# Side-chain replacements in a minibinder against RuvC

The target is the crossover junction endodeoxyribonuclease RuvC, a bacterial enzyme that cuts Holliday junctions during DNA recombination. The site modelled for this 87-residue minibinder spans target strands, helices and neighbouring loops.

Target sequence: MRGERIILGIDPGTIIMGYGLIRVLGNKAELLAMGVIHLDKMENHYMRLKRIFDRISGLIEEFNPDELAIEAPFFGKNVQSMLKLGRAQGVAMAAALKYDIPITEYVPMRIKQAITGNGNASKEQVAGMLQRYLKIPPSSMPKELDATDGLAAALCHHFLTSSPMTSASSSATKNWSDFVRQNPERIQGLRPKK

Starting binder: DYYGGPWQGYGGDWIIRYRPSDAAYVEPDLDEEAEMIAVALEQLLEQIDAFRADPTDATRENVGLFYRRLRYLIDYFADSFEAAARQ

Modelled complex:
């Protein structure tokens, strides 16, 4: 069984960059932090890159993450936008590599699939699942969902890198089996028909 | 803590920090938790069927992913079911 590890998740951007941090012990994940880095008020592109490097370095120094999960850039914009996005992602990765933190990239569809079971889920559906997975109070959910994109990358990484199989049974499994067996109509009636 | 609240100390950035002792408790909704587990199980069974129909490294990895997600949900809701069983 692996001990505690901390995962930093990043959703790169040139206007807003989202991030999330989770602590994992065994199979359970705990939210440590989530937020955004605003870049739109910087004077120029290189000042945006500097802010990214400084902010990510600061997060690393405070939380000491063991791993970085970062969303891969999406192609669908002009070449200049893609180059700027690639530089922003590269600077974020460089900040992590300065501390010898291993990096894994995930495409957006894979992150959505890991969180919701549906690679085409909406941002709202992803945020809703994250809220449930991590017991985030509604008052703590951000209005801007950019923060949850970074968090989604971190939890996706946990799901894809946790121990693939455990032979240990738990009382939770027995209790859940009993509940389902005793209450089949409650489960069936709660499912969306469509 | 980062400079007080989520909106300060980072030039307009914000961060929400959670401490273990300050972690917000969300009351369990056993019907919602049961539905989440049931849906996750159904999705896993769909991935198992897909793997049986086309055994590849990709379909095998999907079975693994959906299994680990189901295990997370079962483990995550353990306290809720322990409390319900005691009642």
């Amino acid at each position: 069984m692996r001990g505690e590890r901390i995962i930093l998740g990043i959703d790169p951007g040139t206007i807003i960059m989202g991030y999330g941090l989770i602590r994992v012990l065994g199979n359970k994940a705990e939210l440590l932090a989530m937020g955004v880095i605003h870049l739109d008020k910087m004077e120029n592109h290189y000042m945006r890159l500097k802010r990214i490097f400084d902010r990510i370095s600061g997060l690393i120094e405070e939380f000491n993450p063991d791993e970085l999960a970062i969303e891969a850039p999406f192609f669908g914009k002009n070449v200049q936008s893609m180059l700027k996005l690639g530089r922003a992602q590269g600077v974020a990765m460089a900040a992590a590599l300065k501390y010898d933190i291993p990096i894994t990239e995930y495409v957006p569809m894979r992150i959505k699939q890991a969180i919701t079971g549906n690679g085409n889920a909406s941002k709202e559906q992803v945020a809703g699942m994250l809220q449930r997975y991590l017991k985030i109070p509604p008052s703590s959910m951000p209005k801007e969902l950019d923060a949850t994109d970074g968090l989604a990358a971190a939890l996706c990484h946990h799901f894809l890198t946790s121990s693939p199989m455990t032979s240990a049974s738990s009382s939770a499994t027995k209790n859940w089996s009993d509940f389902v067996r005793q209450n089949p109509e409650r489960i069936q009636g709660l499912r969306p028909k469509k | 803590d980062y400079y007080g609240g989520p909106w300060q100390g980072y030039g307009g950035d914000w961060i929400i920090r959670y401490r273990p002792s300050d972690a917000a408790y969300v009351e369990p909704d056993l019907d919602e938790e049961a539905e989440m587990i049931a849906v996750a199980l159904e999705q896993l069974l769909e991935q198992i069927d897909a793997f049986r129909a086309d055994p590849t490294d990709a379909t095998r990895e999907n079975v693994g992913l959906f299994y680990r997600r189901l295990r997370y949900l079962i483990d995550y809701f353990a306290d809720s079911f322990e409390a319900a069983a005691r009642q």

All structures and binding effects here are computed, so experiments might show something different. Each mutant is built from the best design so far and compared with it.

## Tyr72 to Ile, Asp75 to Asn and Phe81 to Met

Incorporating Tyr72 to Ile, Asp75 to Asn and Phe81 to Met in the binder's third helix is predicted to reduce affinity. Tyr72 nestles among target Asn27, Lys28, Ala29, Tyr133, His158 and Phe159 and hydrogen-bonds to the Tyr133 backbone, whereas isoleucine reaches only Phe159. Binder position 75 loses its hydrogen bond to target Asn27, position 81 has no lasting contact either way, and the binder shifts. Losing the ring at 72 is a plausible cause, though it is not tested alone.

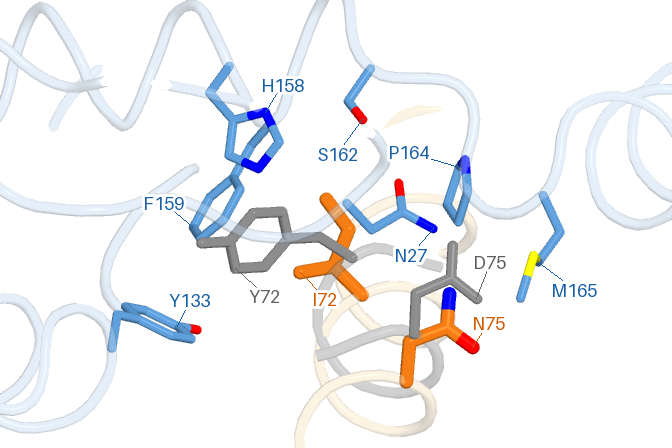
Tyr72 to Ile and Asp75 to Asn, with old side chains gray, new ones orange, and target residues including Asn27, Tyr133 and Phe159 blue. Dashes in these pictures mark polar contacts in a single prediction; the text goes by what most predictions agree on, which may be fewer bonds.

## Val39 to Leu

With Val39 to Leu, predicted target engagement is comparable to that of the best design so far. This valine in the binder's second helix only grazes target Arg191, and leucine finds no stable partner, so the position appears peripheral.

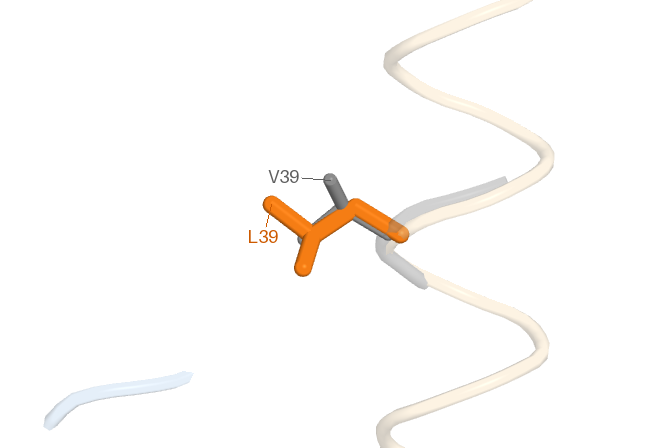
Val39 to Leu, with the old binder laid onto the new pose and no target residue near enough to draw.

## Tyr18 to Arg

Once Tyr18 to Arg is introduced, the modelled interaction persists essentially unaltered. In this binder loop, both residues lie against target Leu31 and Leu32 and pair with the Leu32 backbone. Arginine gives up contact with target Ser140 but forms a salt bridge to Glu30, perhaps an even trade.

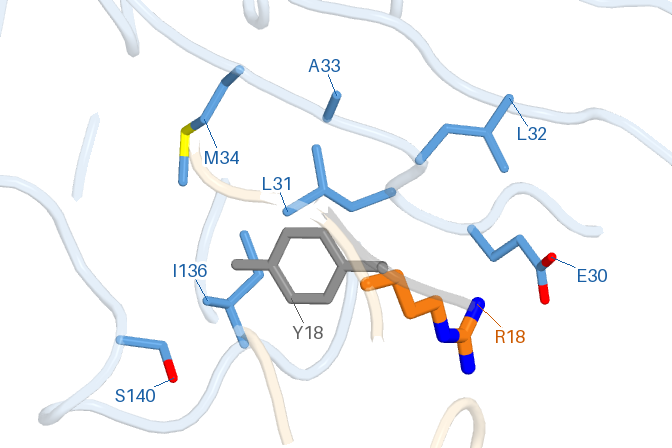
Tyr18 to Arg beside target Glu30, Leu31, Leu32 and Ser140.

## Arg69 to Tyr

Put simply, Arg69 to Tyr is expected to make the binder stick less tightly. From the third helix, arginine hydrogen-bonds to target Tyr133 and rests against that ring and Phe159. The mutant cannot be placed reliably on the target, so its contacts are unknown. A rigid ring may fit poorly where a flexible chain lay.

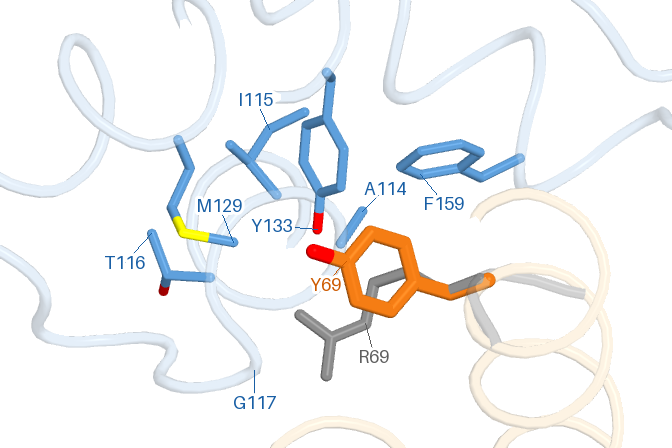
Arg69 to Tyr laid onto the earlier design's pose, near target Ala114, Tyr133 and Phe159.

## Trp14 to Ile

The predicted effect of Trp14 to Ile is that binding gets neither stronger nor weaker. On the binder's second strand, tryptophan touches target Gly35, Val36, Pro142 and Ala147. In a shifted pose, isoleucine retains just the packing and backbone hydrogen bond with Val36, suggesting that the large ring is dispensable here.

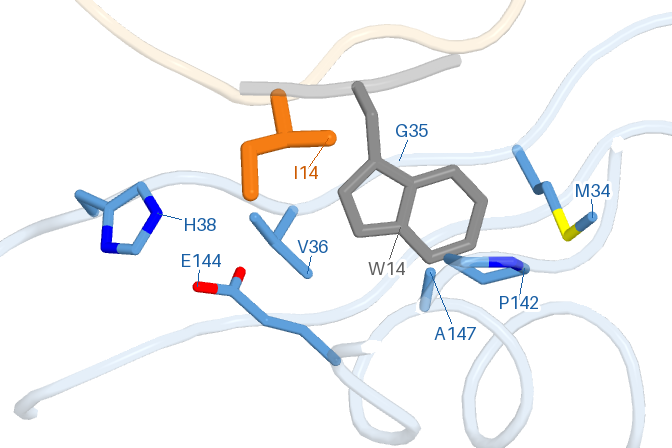
Trp14 to Ile near target Gly35, Val36, Pro142 and Ala147.

## Tyr18 to Gln, Glu35 to Met and Tyr72 to Phe

The prediction flags Tyr18 to Gln, Glu35 to Met and Tyr72 to Phe for a loss of affinity. Gln18 keeps the backbone bond to target Leu32 but loses tyrosine's packing, and Met35, in the second helix, has no lasting contact. Phe72 lacks the hydroxyl needed to bond to the target's Tyr133 backbone and also loses target Lys28 and Ala29. The pose moves, and either tyrosine replacement could be responsible.

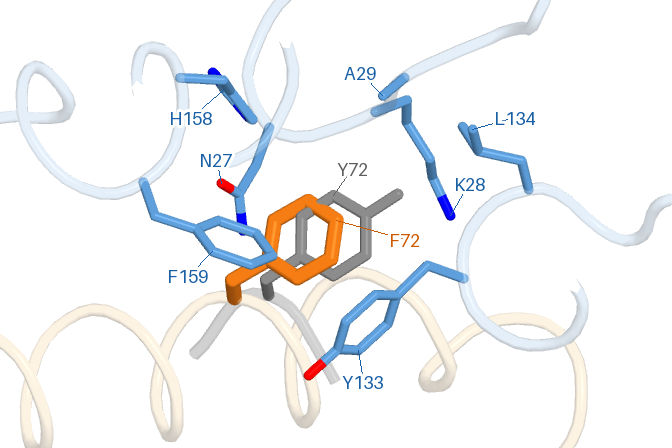
Tyr72 to Phe among target Asn27, Tyr133, His158 and Phe159.

## Arg68 to Lys

Incorporating Arg68 to Lys is not expected to alter affinity appreciably. This third-helix arginine only skims the target. Lysine settles against target Ser162 and Pro164 and hydrogen-bonds to the Ser162 backbone, a reminder that added contacts need not improve a design.

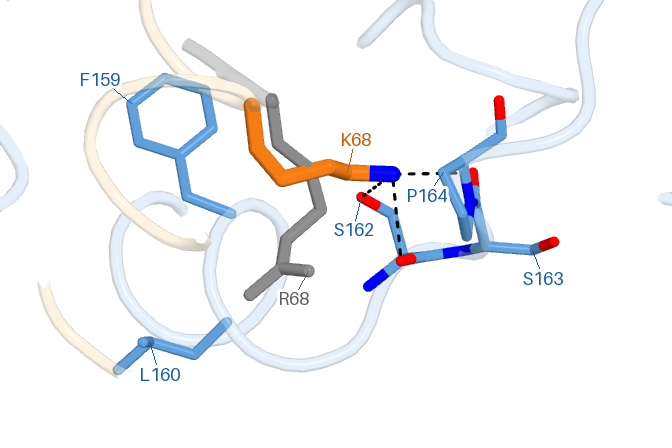
Arg68 to Lys beside target Phe159, Ser162 and Pro164.

## Asp13 to Thr

Asp13 to Thr leaves computed target engagement comparable to that of the best design so far, which is still the starting binder. On the second strand, aspartate forms salt bridges with target Arg51 and Arg55, touches Ile37 and bonds to the His38 backbone. Threonine offers only a hydrogen bond to Arg55. The charge pairs may be worth little overall, since pairing charges costs them some hydration.

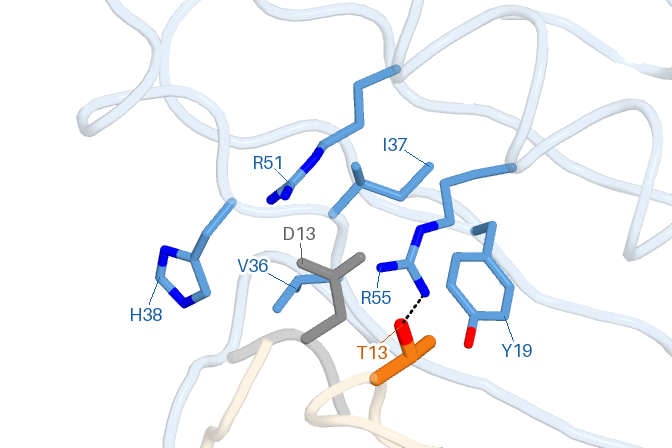
Asp13 to Thr near target Ile37, His38, Arg51 and Arg55.

## Ile16 to Tyr

Once Ile16 to Tyr is introduced, the predicted interaction strengthens. Isoleucine, on the second strand, contributes only a backbone hydrogen bond to target Met34. Tyrosine keeps it and also lies against target Leu31, Met34 and Ser140, probably covering surface that the shorter side chain leaves open.

The binder also shifts, bringing its Trp7 onto target Met34, Ser140 and Pro142, while its Trp14 loses the backbone bond to target Val36. Some of the benefit may therefore be indirect. Tyr16 is carried forward.

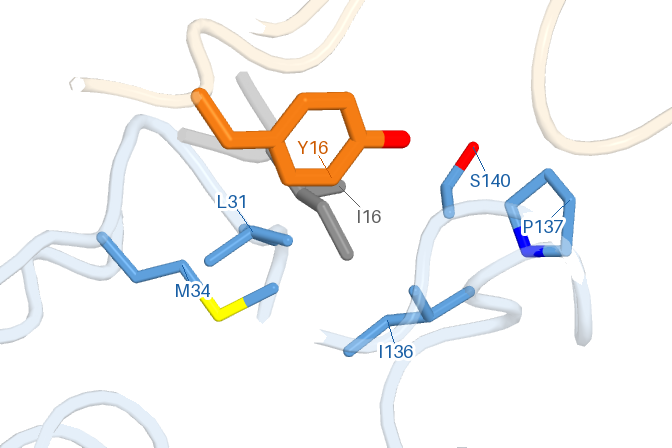
Ile16 to Tyr beside target Leu31, Met34 and Ser140.

## Ile15 to Tyr

In plain terms, Ile15 to Tyr is predicted to loosen the binder's grip. At this adjacent strand position, isoleucine fits against target Tyr19, Ala33 and Phe63. Tyrosine loses Phe63, and binder Trp7 loses its new contacts. Consecutive strand residues point in opposite directions, and this side seems to suit a smaller, branched side chain.

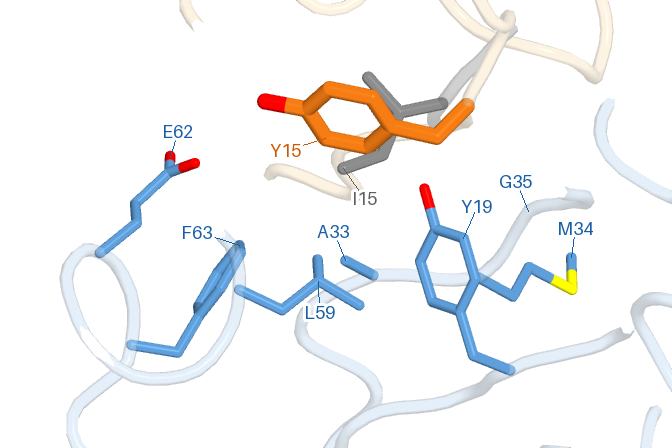
Ile15 to Tyr among target Tyr19, Ala33 and Phe63.

## Ile48 to Glu

The expected effect of Ile48 to Glu is that binding stays about as strong. In the second helix, isoleucine touches target Val180 and Ile187, while glutamate merely brushes Thr173. These contacts near the target's C-terminus appear to matter little, and Ile48 stays.

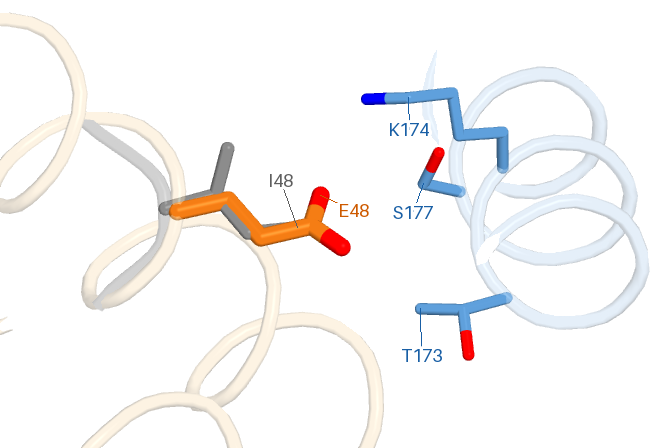
Ile48 to Glu near target Thr173, Lys174 and Ser177, with the old binder laid onto the new pose.

## Tyr76 to Leu

Tyr76 to Leu is flagged for a large predicted affinity gain. From the third helix, tyrosine lies along target Arg132, Tyr133 and Lys135 and hydrogen-bonds to the backbone there. Leucine touches only Lys135, so the local contacts do not explain the gain. Farther away, binder Tyr3 engages target Glu144 and binder Trp7 reaches target Gly35, hinting that the smaller residue lets the whole binder sit better. Leu76 joins Tyr16 in the best design so far.

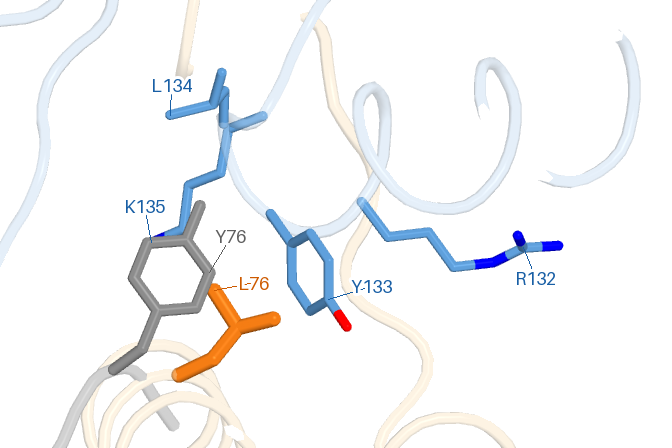
Tyr76 to Leu beside target Arg132, Tyr133 and Lys135.

## Tyr18 to Phe, Asp22 to Asn and Leu76 to Val

Incorporating Tyr18 to Phe, Asp22 to Asn and Leu76 to Val lowers the predicted affinity. Phe18 still meets target Leu31 and Leu32 but loses tyrosine's hydrogen bond to the Lys135 backbone. Asn22, in the first helix, loses touch with target Pro137, and Val76 hardly reaches the target. Valine is shorter than leucine and less suited to helices, but any of these replacements could contribute.

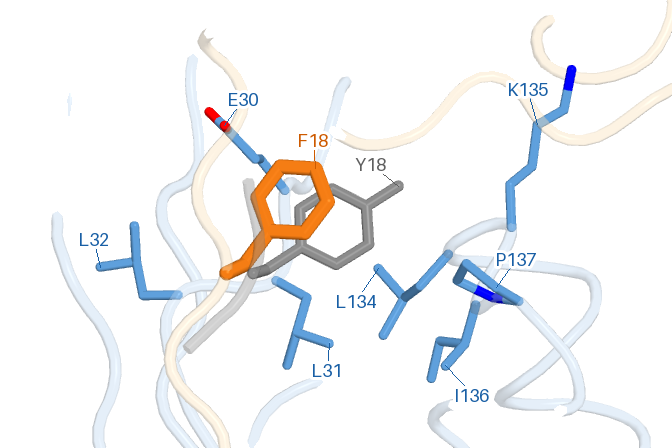
Tyr18 to Phe near target Leu31, Leu32 and Lys135.

## Asp13 to Met, Tyr25 to Leu and Arg68 to Ala

Together, Asp13 to Met, Tyr25 to Leu and Arg68 to Ala improve predicted target engagement relative to the best design so far. Met13 exchanges polar bonds with target His38 and Arg51 for packing against Tyr19, Arg55 and Leu59, a partly nonpolar patch that may suit its flexible chain. Leu25, in the first helix, preserves contact with target Pro137. Ala68 gives up a hydrogen bond to target Ser162 and sits against Phe159 and Ser163. No single replacement can take the credit, and all three are carried forward.

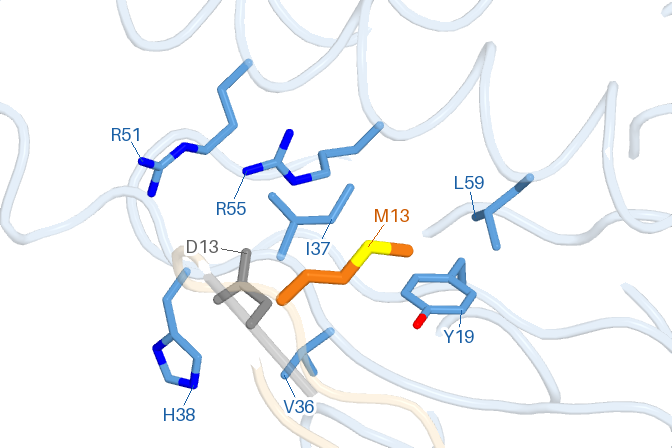
Asp13 to Met among target Tyr19, His38, Arg51, Arg55 and Leu59.

## Trp14 to Thr, Arg60 to Phe and Glu61 to His

The computed effect of Trp14 to Thr, Arg60 to Phe and Glu61 to His is that binding gets weaker. Thr14 keeps its backbone bonds but swaps packing against target Val36 for a hydrogen bond to His38. In the third helix, Phe60 loses a bond to the target's Met165 backbone while reaching Trp176 and Phe179, and His61 forfeits the salt bridge to target Arg110. Binder Tyr2 and Tyr3 also lose contacts, so the cost may be spread over several places.

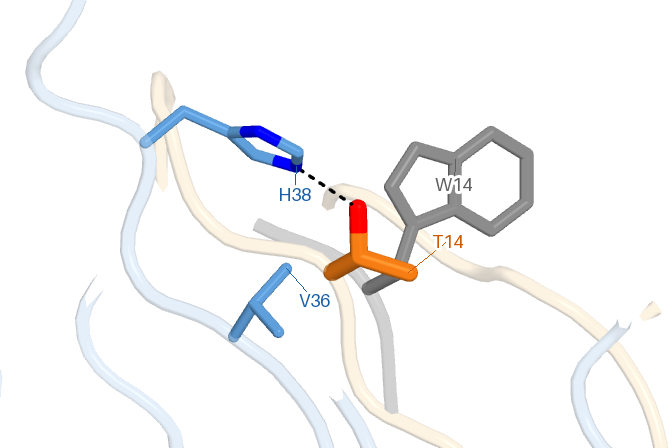
Trp14 to Thr beside target Val36 and His38.

## Leu45 to Glu

Once Leu45 to Glu is introduced, the modelled interaction remains much the same. Neither residue at this second-helix position keeps contact with the target, which probably explains the indifference. The replacement is not kept.

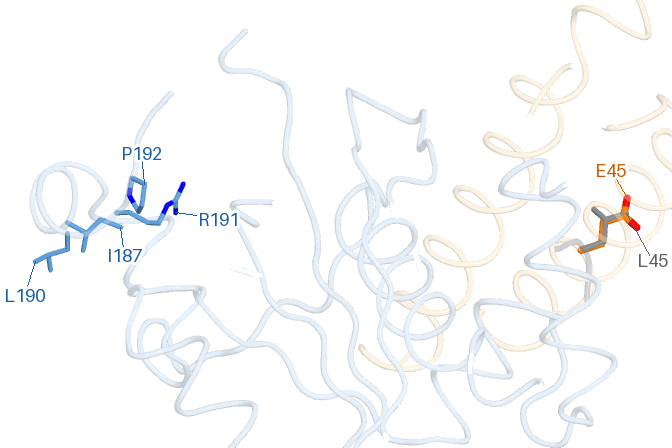
Leu45 to Glu with target Ile187, Leu190, Arg191 and Pro192.

## Trp14 to Leu, Leu65 to Asp and Leu76 to Trp

Put simply, Trp14 to Leu, Leu65 to Asp and Leu76 to Trp are predicted to make the binder stick less tightly. Leu14 preserves tryptophan's contacts. Asp65, in the third helix, gains a salt bridge to target Arg110 but leaves Ala114 and Phe159, while Trp76 trades target Lys135 for Arg132. A charge on a nonpolar patch and renewed bulk at 76 are both plausible causes, and this mutant cannot separate them.

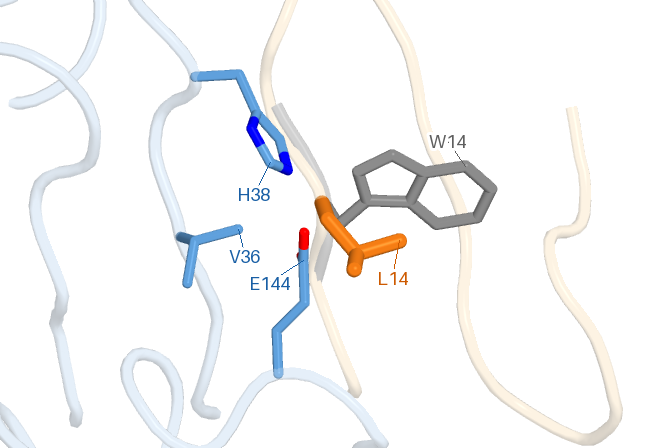
Trp14 to Leu near target Val36, His38 and Glu144.

## The resulting design

The best design overall carries Asp13 to Met, Ile16 to Tyr, Tyr25 to Leu, Arg68 to Ala and Tyr76 to Leu. It fares far better than the start in the predictions, and its interface is modelled with confidence.

Final binder: DYYGGPWQGYGGMWIYRYRPSDAALVEPDLDEEAEMIAVALEQLLEQIDAFRADPTDATRENVGLFYARLRYLIDLFADSFEAAARQ

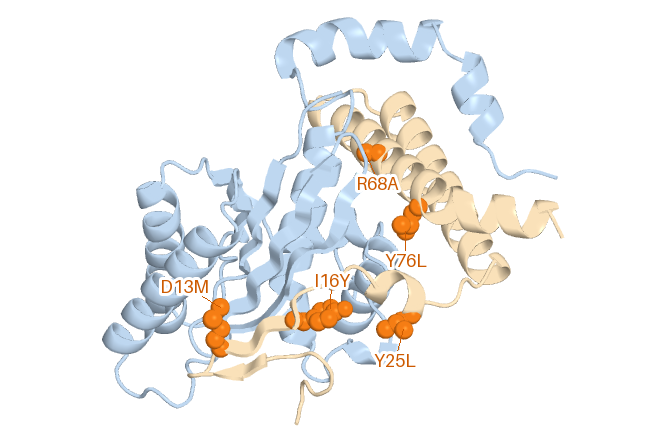
The whole final complex, with the target pale blue, the binder pale orange and side chains that differ from the start as orange spheres.

## What RuvC wants from a binder

The predictions favor a binder strand that pairs with the target backbone at Leu32, Met34 and Val36. Along it, they prefer tyrosine at binder position 16, covering target Leu31, Met34 and Ser140, but isoleucine over tyrosine at 15. Position 13 needs no negative charge, and methionine there belongs to a favorable combination. In the starting binder, position 14 tolerates isoleucine and 18 tolerates arginine. The binder's Tyr2, Tyr3 and Trp7 extend this surface toward target Pro142 and Glu144.

On the binder's third helix, the clearest preferences are leucine over tyrosine at 76 and arginine over tyrosine at 69, both beside target Tyr133. Evidence from combined replacements is less certain, but supports a hydroxyl-bearing ring at 72, nonpolar leucine at 65 and glutamate at 61 facing target Arg110, with room for alanine at 68.

The predictions thus argue against tyrosine at binder positions 15, 69 and 76 and, more tentatively, against aspartate at 65 and valine or tryptophan at 76. The replacements tried at peripheral positions 39, 45 and 48 offer no expected gain.